Target, flagellar protein FlbD from Bacillaceae: MIKVRKLNGKEYYLNALYIESIESNPDTTLTLTNGKKLVVADDEKMLVHSVMNFYRQVNLLKVPQEEVLDSEK

Starting antibody Fv: VH: QVQLQQPGAELVRPGASVKLSCKASGYNFENEIYNWFKQRPDQGLEWIGRIVAFDDDTHYNQKFKDKAILTVDRSSSTAYMQLSSLTSEDSAVYYCTRFEHDRETGQLYAYWGQGTSVTVSS VL: DVVMTQTPLSLPVSLGDQASISCRSSQTLLNSFGDTNLHWYLQKPGQSPKLLIYKVSNRASGVPDRFSGSGSGTDFTLKISRVEAEDLGVYFCSQQYSYPITFGGGTKLEIK

The predicted pose of the binder on its target:
Amino acid sequence: MIKVRKLNGKEYYLNALYIESIESNPDTTLTLTNGKKLVVADDEKMLVHSVMNFYRQVNLLKVPQEEVLDSEK
Amino acid sequence: QVQLQQPGAELVRPGASVKLSCKASGYNFENEIYNWFKQRPDQGLEWIGRIVAFDDDTHYNQKFKDKAILTVDRSSSTAYMQLSSLTSEDSAVYYCTRFEHDRETGQLYAYWGQGTSVTVSS
Amino acid sequence: DVVMTQTPLSLPVSLGDQASISCRSSQTLLNSFGDTNLHWYLQKPGQSPKLLIYKVSNRASGVPDRFSGSGSGTDFTLKISRVEAEDLGVYFCSQQYSYPITFGGGTKLEIK
């Protein structure tokens, strides 16, 4: 689970495995695997970092540790 | 396949309110984000705001925050914009739109309704 | 607000001519994903706008290759290599880099 924020400041947890895409249009918009679109207040770069870190924690992705802050895919 | 259906025209009196509809077909309405635009011949296109159909989250252009209210009715797959305290400045064509980025191809799709022509006459 | 300045306001042409339309933004449109969210629309009389070019230079689905977009920084150009009758109408540039979404004032492409 990763923590995300709504534009009104309320926080909630999202299963990062269900994120299909992240875009900026200008909202930071998540498209989930079921097709739902969610808008979050989190910075898009920081959100991508959070998702990548989640994948490392659940052993879904092998990425060098020294690149965690700069790895954005 | 994606259609956004808007009524063609609305005639309203000054000071009244009008609620414009945008009925979606051909996809899951509740998964999407709907934008609204105003167009006058002499002033071009203006963005009014957008609504996230899943959780009703709204964002407005500050110019319109006291003029427009965006809502959705998920049971009828319809997005609404209510305009209040109508004046001649509100006479325009109003569009609802949906944007889609195809992640696999990178293609952007823009789906526009046909527009509703609002005429405010005294 | 990001101001979009579009020139010319009117562009009379003969069929078969080249046409060039300029759009300038008051700030960069490059987002953190490396996209420049500058788009071009054509609106024919009595119709809603239709997307022609997205993210500076990418043709939308079904748009002929005589349409091309270019630019960088804050200066962008739409070119039509050989104008046809179906190309007539009003062209808008638009940014989706920041709210509010804003448009240029439009360029009317019309026959001399």

The site comprised the target's strand residues K6, E20 to S24 and G35 to V39, loop residues L7 and N25 to D27, and helical E44, K45 and V48. Numbering is sequential along each chain, and antibody residues are identified by chain. All structures and effects reported here came from computation, not measurement.

## Design 1

Heavy-chain D to N at position 55 replaced a salt-bridge partner of target K6. Light-chain Q to R at 96 and Y to F at 97 changed residues that grazed target P26. For predicted binding, the set was neutral. Light-chain R96 gained hydrogen bonds to target N25, perhaps offsetting the lost bridge.

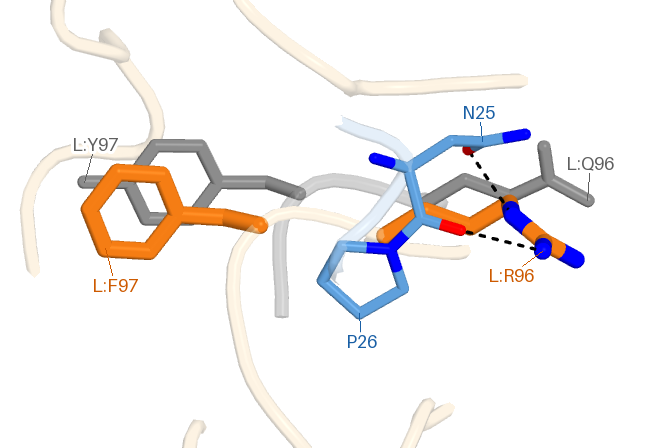
Light-chain Q to R at 96 and Y to F at 97 near target N25 and P26, with old side chains gray, new ones orange and target residues blue. Dashes in these pictures mark polar contacts in a single prediction; some don't hold up in repeat predictions, and the text doesn't count them.

## Design 2

Three heavy-chain residues shrank: R to A at 50, F to V at 54 and F to G at 99. They had respectively bridged to target D27, rested on K36 and L38, and made a backbone hydrogen bond to K37. The modelled complex was about as tight as the current lead's. Of those contacts only L38 packing survived, although heavy-chain I33 reached target V39 and may have compensated.

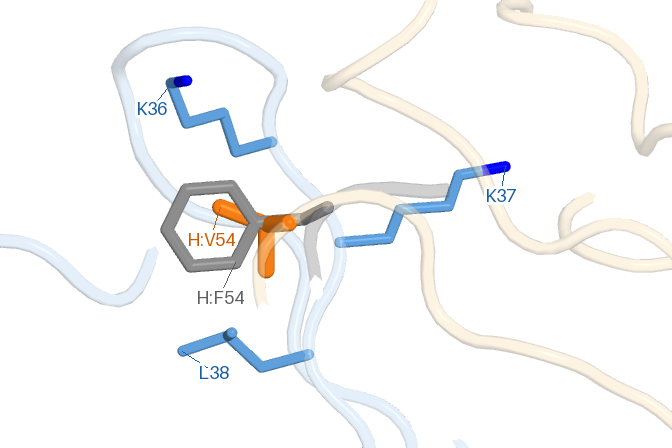
Heavy-chain F to V at 54 with target K36, K37 and L38.

## Design 3

Heavy-chain E to D at 32 and D to M at 57 accompanied light-chain Y to W at 97. The originals had respectively paired with target K37, leaned on L7 and brushed P26. The variant was predicted to bind more weakly than the current lead. No reliable pose emerged to explain why.

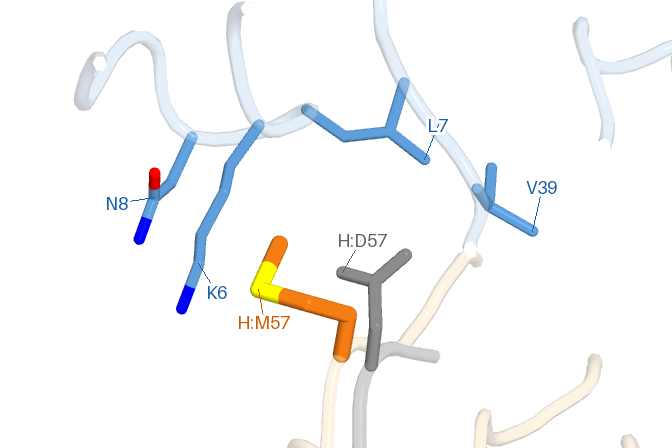
Heavy-chain D to M at 57 with target K6, L7, N8 and V39.

## Design 4

Heavy-chain R to Y at 50 altered the partner of target D27, and light-chain S to W at 32 replaced a serine that touched target K45 and hydrogen-bonded to E44. The pair benefited predicted binding and became the current lead. The tyrosine hydrogen-bonded to D27 while covering target L7 and V39, and the tryptophan extended to target V48. Both plausibly buried more nonpolar surface.

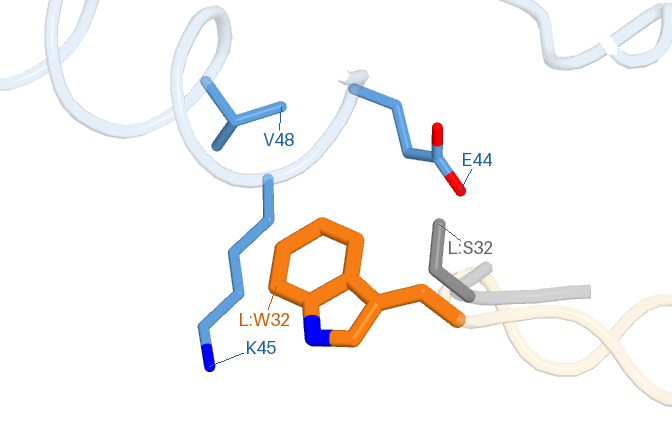
Light-chain S to W at 32 with target E44, K45 and V48.

## Design 5

Heavy-chain F to Y at 54 added a hydroxyl to the ring lying on target K36 and L38, while light-chain N to I at 31 changed a marginal neighbor of target S24. The computed complex was weaker. Its pose was too uncertain to suggest a cause.

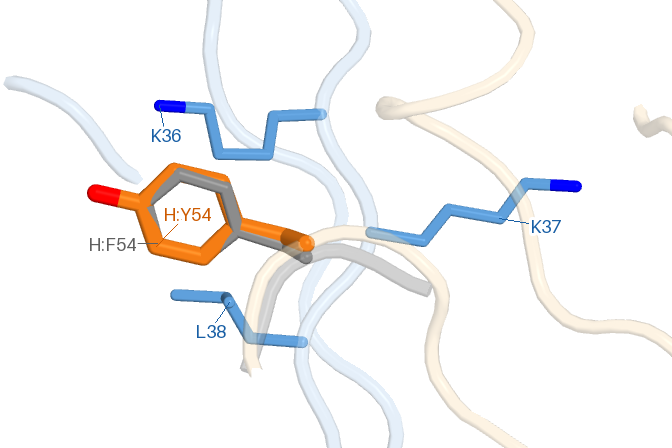
Heavy-chain F to Y at 54 with target K36, K37 and L38.

## Design 6

Heavy-chain D to M at 57 was paired with light-chain Q to W at 96. The aspartate had hydrogen-bonded to the target backbone at L7 and N8, and the glutamine at N25. The variant was predicted to bind far more tightly and became the current lead. The methionine lay along target K6, L7 and N8, whereas the tryptophan only skimmed S24 to P26. Nonpolar packing may have helped, but the same methionine had appeared in the weaker design 3, so context mattered.

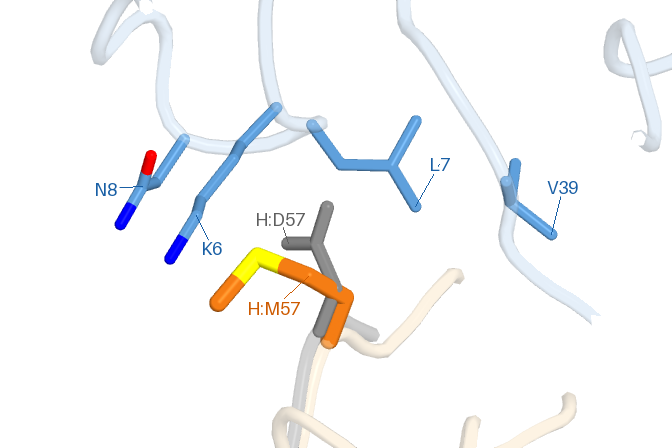
Heavy-chain D to M at 57 with target K6, L7, N8 and V39.

## Design 7

Heavy-chain M to W at 57 enlarged the residue spanning target K6 to N8, and light-chain N to L at 31 changed one scarcely reaching target S24. Together they were strongly detrimental to predicted binding. The leucine settled on S24, but the tryptophan lost K6, and heavy-chain Y50 stopped packing against target L7 and D27, possibly through crowding.

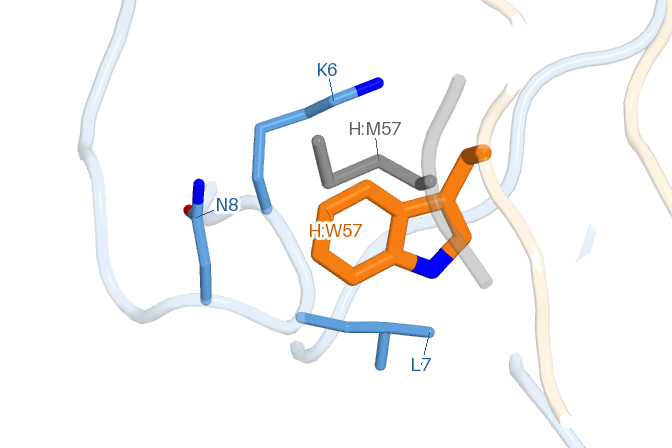
Heavy-chain M to W at 57 with target K6, L7 and N8.

## Design 8

Heavy-chain F to Y at 54, over target K36 and L38, came with light-chain F to N at 33, which removed a ring contacting target I22 to S24, E44 and V48. The modelled complex was essentially no different in strength, and the current lead stood. The tyrosine kept both contacts while the asparagine only grazed E44, suggesting that the light-chain ring was dispensable.

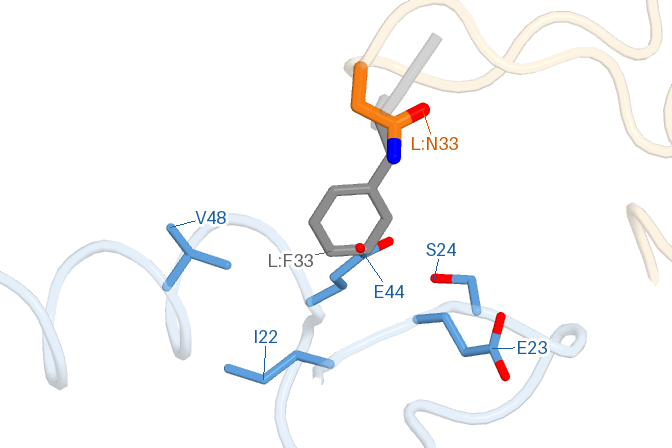
Light-chain F to N at 33 with target I22, E23, S24, E44 and V48.

## Design 9

Heavy-chain F to W at 54 and D to E at 55 accompanied light-chain W to L at 96. The phenylalanine had covered target K36 and L38, while the others lightly touched K6 and L38, and S24 to P26, respectively. The variant was expected to bind far more weakly than the current lead. Without a dependable pose, the cause remained unresolved.

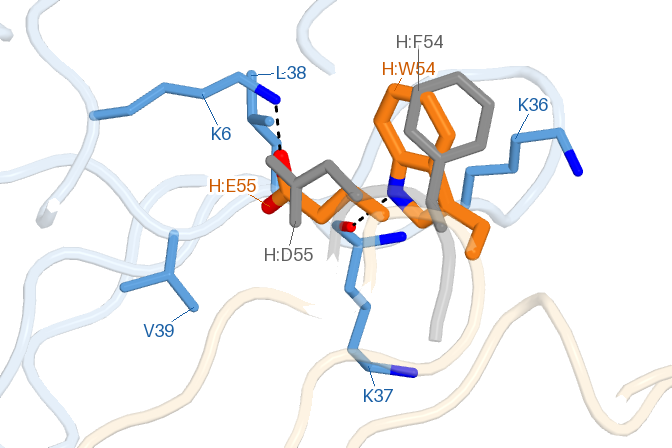
Heavy-chain F to W at 54 and D to E at 55 with target K6 and K36 to V39.

## Design 10

Heavy-chain Y to R at 50 and M to D at 57 restored the starting residues, replacing side chains that together covered target K6 to N8, D27 and V39. For predicted binding, this was highly detrimental. The arginine regained its salt bridge to D27, but the aspartate made only glancing contacts. Charge apparently could not replace the lost packing.

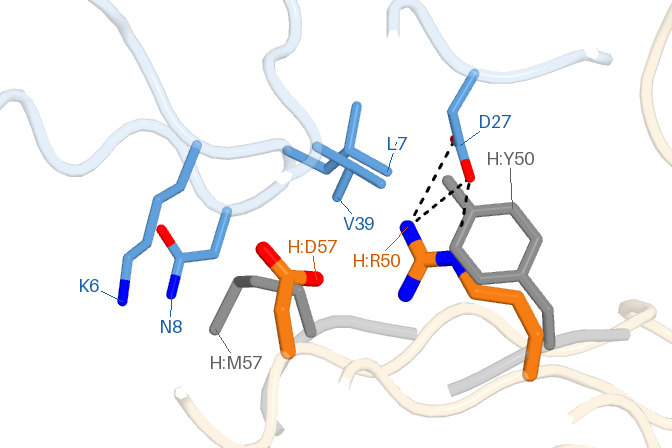
Heavy-chain Y to R at 50 and M to D at 57 with target K6, L7, N8, D27 and V39.

## Design 11

Light-chain F to I at 33 replaced the ring between target I22 to S24 and the helix, and light-chain S to N at 98 changed a slight contact with target P26. The computed complex was weaker. The isoleucine only brushed target E44, but so had the tolerated asparagine in design 8, so the contacts did not explain the decline.

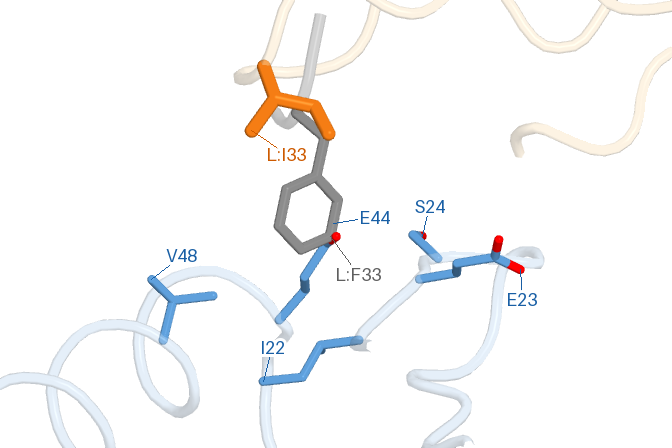
Light-chain F to I at 33 with target I22, E23, S24, E44 and V48.

## Design 12

Heavy-chain V to I at 52 and M to I at 57 changed residues on target V39 and K6 to N8, respectively. Light-chain F to K at 33 replaced the ring beside target E23 and E44. The variant was predicted to bind far more weakly than the current lead. The lysine bridged both glutamates, and both isoleucines kept their predecessors' contacts. Heavy-chain Y50 lost its packing on target D27, hinting that the isoleucines disturbed it.

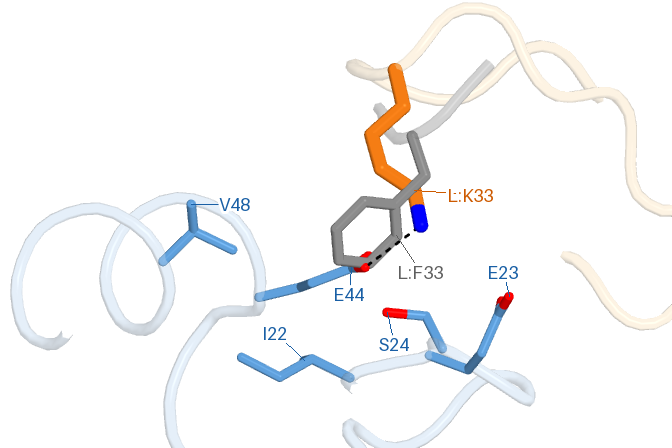
Light-chain F to K at 33 with target I22, E23, S24, E44 and V48.

## Design 13

Heavy-chain Y to F at 50 deleted the hydroxyl bonded to target D27. Light-chain Y to R at 97 and S to D at 98 changed residues at the fringe of target P26. The set was very harmful to predicted binding. The phenylalanine retained target L7 and V39 but lost D27, which may have left that carboxylate short of partners. The two new charges, still peripheral, could also have contributed.

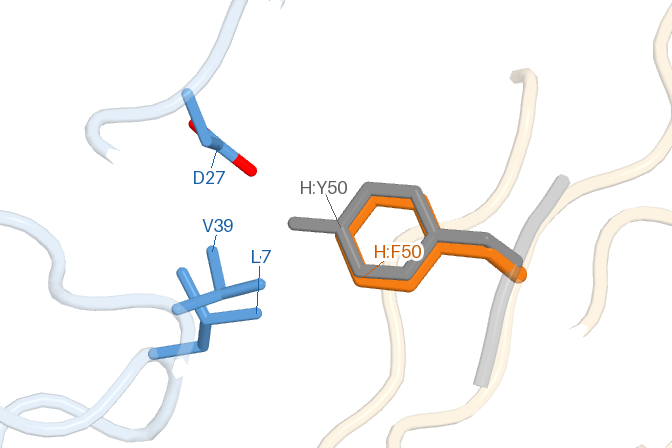
Heavy-chain Y to F at 50 with target L7, D27 and V39.

## Design 14

Heavy-chain N to E at 31 changed a residue lying along target G35 to K37. Light-chain Y to G at 99 removed one that packed on target P26 and D27 and hydrogen-bonded to N25 and D27. The modelled complex was weaker. The glutamate preserved the existing contacts, while the glycine hardly reached P26 and may have made its loop too flexible.

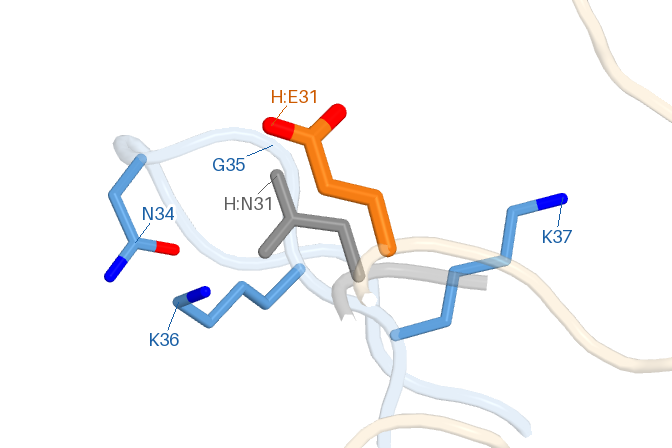
Heavy-chain N to E at 31 with target N34, G35, K36 and K37.

## Design 15

Heavy-chain F to E at 99 changed a residue whose backbone bonded to target K37. Light-chain F to D at 33 and Y to A at 99 removed the rings beside target E23 and E44, and P26 and D27, respectively. The variant was predicted to bind more tightly and became the current lead. The new glutamate kept the backbone bond and added a hydrogen bond to target N25, and light-chain K55 formed a salt bridge with target E23. These gains perhaps outweighed the alanine's minimal contact and the aspartate's proximity to like-charged E44.

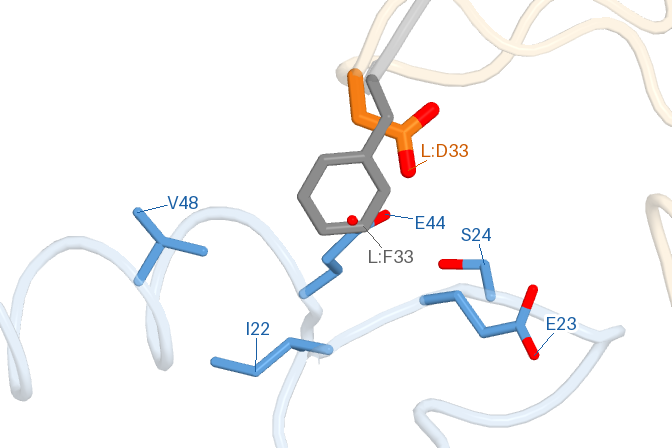
Light-chain F to D at 33 with target I22, E23, S24, E44 and V48.

## Design 16

Light-chain W to F at 32 shrank the ring on target E44, K45 and V48. Heavy-chain E to D at 100 and light-chain Y to V at 97 changed residues grazing target K37 and P26, respectively. The combination was detrimental to predicted binding. The phenylalanine no longer reached V48, a plausible cause, as the other two remained peripheral.

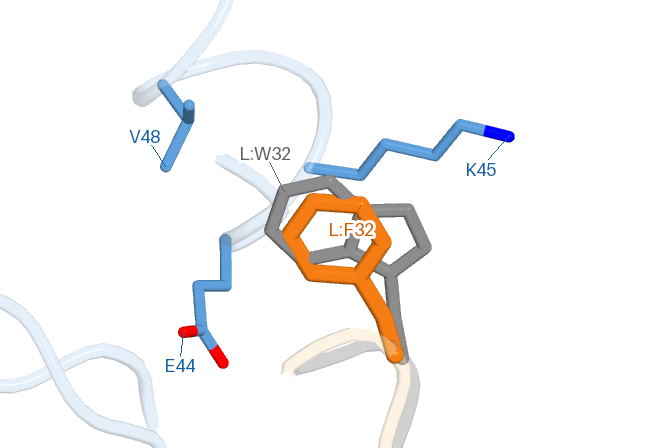
Light-chain W to F at 32 with target E44, K45 and V48.

## Final design and target preferences

Design 15 was the best overall, with a confidently modelled interface and far stronger predicted binding than the start. It carried forward the mutations of designs 4, 6 and 15.

Final sequence: VH: QVQLQQPGAELVRPGASVKLSCKASGYNFENEIYNWFKQRPDQGLEWIGYIVAFDDMTHYNQKFKDKAILTVDRSSSTAYMQLSSLTSEDSAVYYCTREEHDRETGQLYAYWGQGTSVTVSS VL: DVVMTQTPLSLPVSLGDQASISCRSSQTLLNWDGDTNLHWYLQKPGQSPKLLIYKVSNRASGVPDRFSGSGSGTDFTLKISRVEAEDLGVYFCSQWYSAPITFGGGTKLEIK

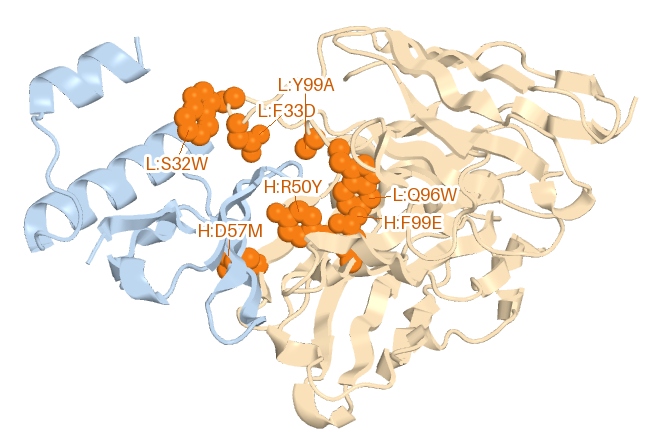
The final complex, with the target pale blue, the antibody pale orange and side chains differing from the start as orange spheres.

Because mutations always came in groups, individual preferences were inferred. The predictions favored heavy-chain Y50, whose ring covered target L7 and V39 while its hydroxyl bonded to D27, and flexible, nonpolar heavy-chain M57 along target K6 to N8. They also favored light-chain W32, large enough to reach target V48, and light-chain W96 beside target N25.

Target K37 was held throughout the leads by heavy-chain E32, through a salt bridge, and by the backbone of heavy-chain position 99, where glutamate also reached target N25. Aromatic rings were not essential at light-chain positions 33 and 99.

The predictions argued against giving up the tyrosine at heavy-chain 50, placing bulky, branched or acidic residues at heavy-chain 57, and shrinking light-chain W32. Extra salt bridges did not by themselves ensure tighter predicted binding.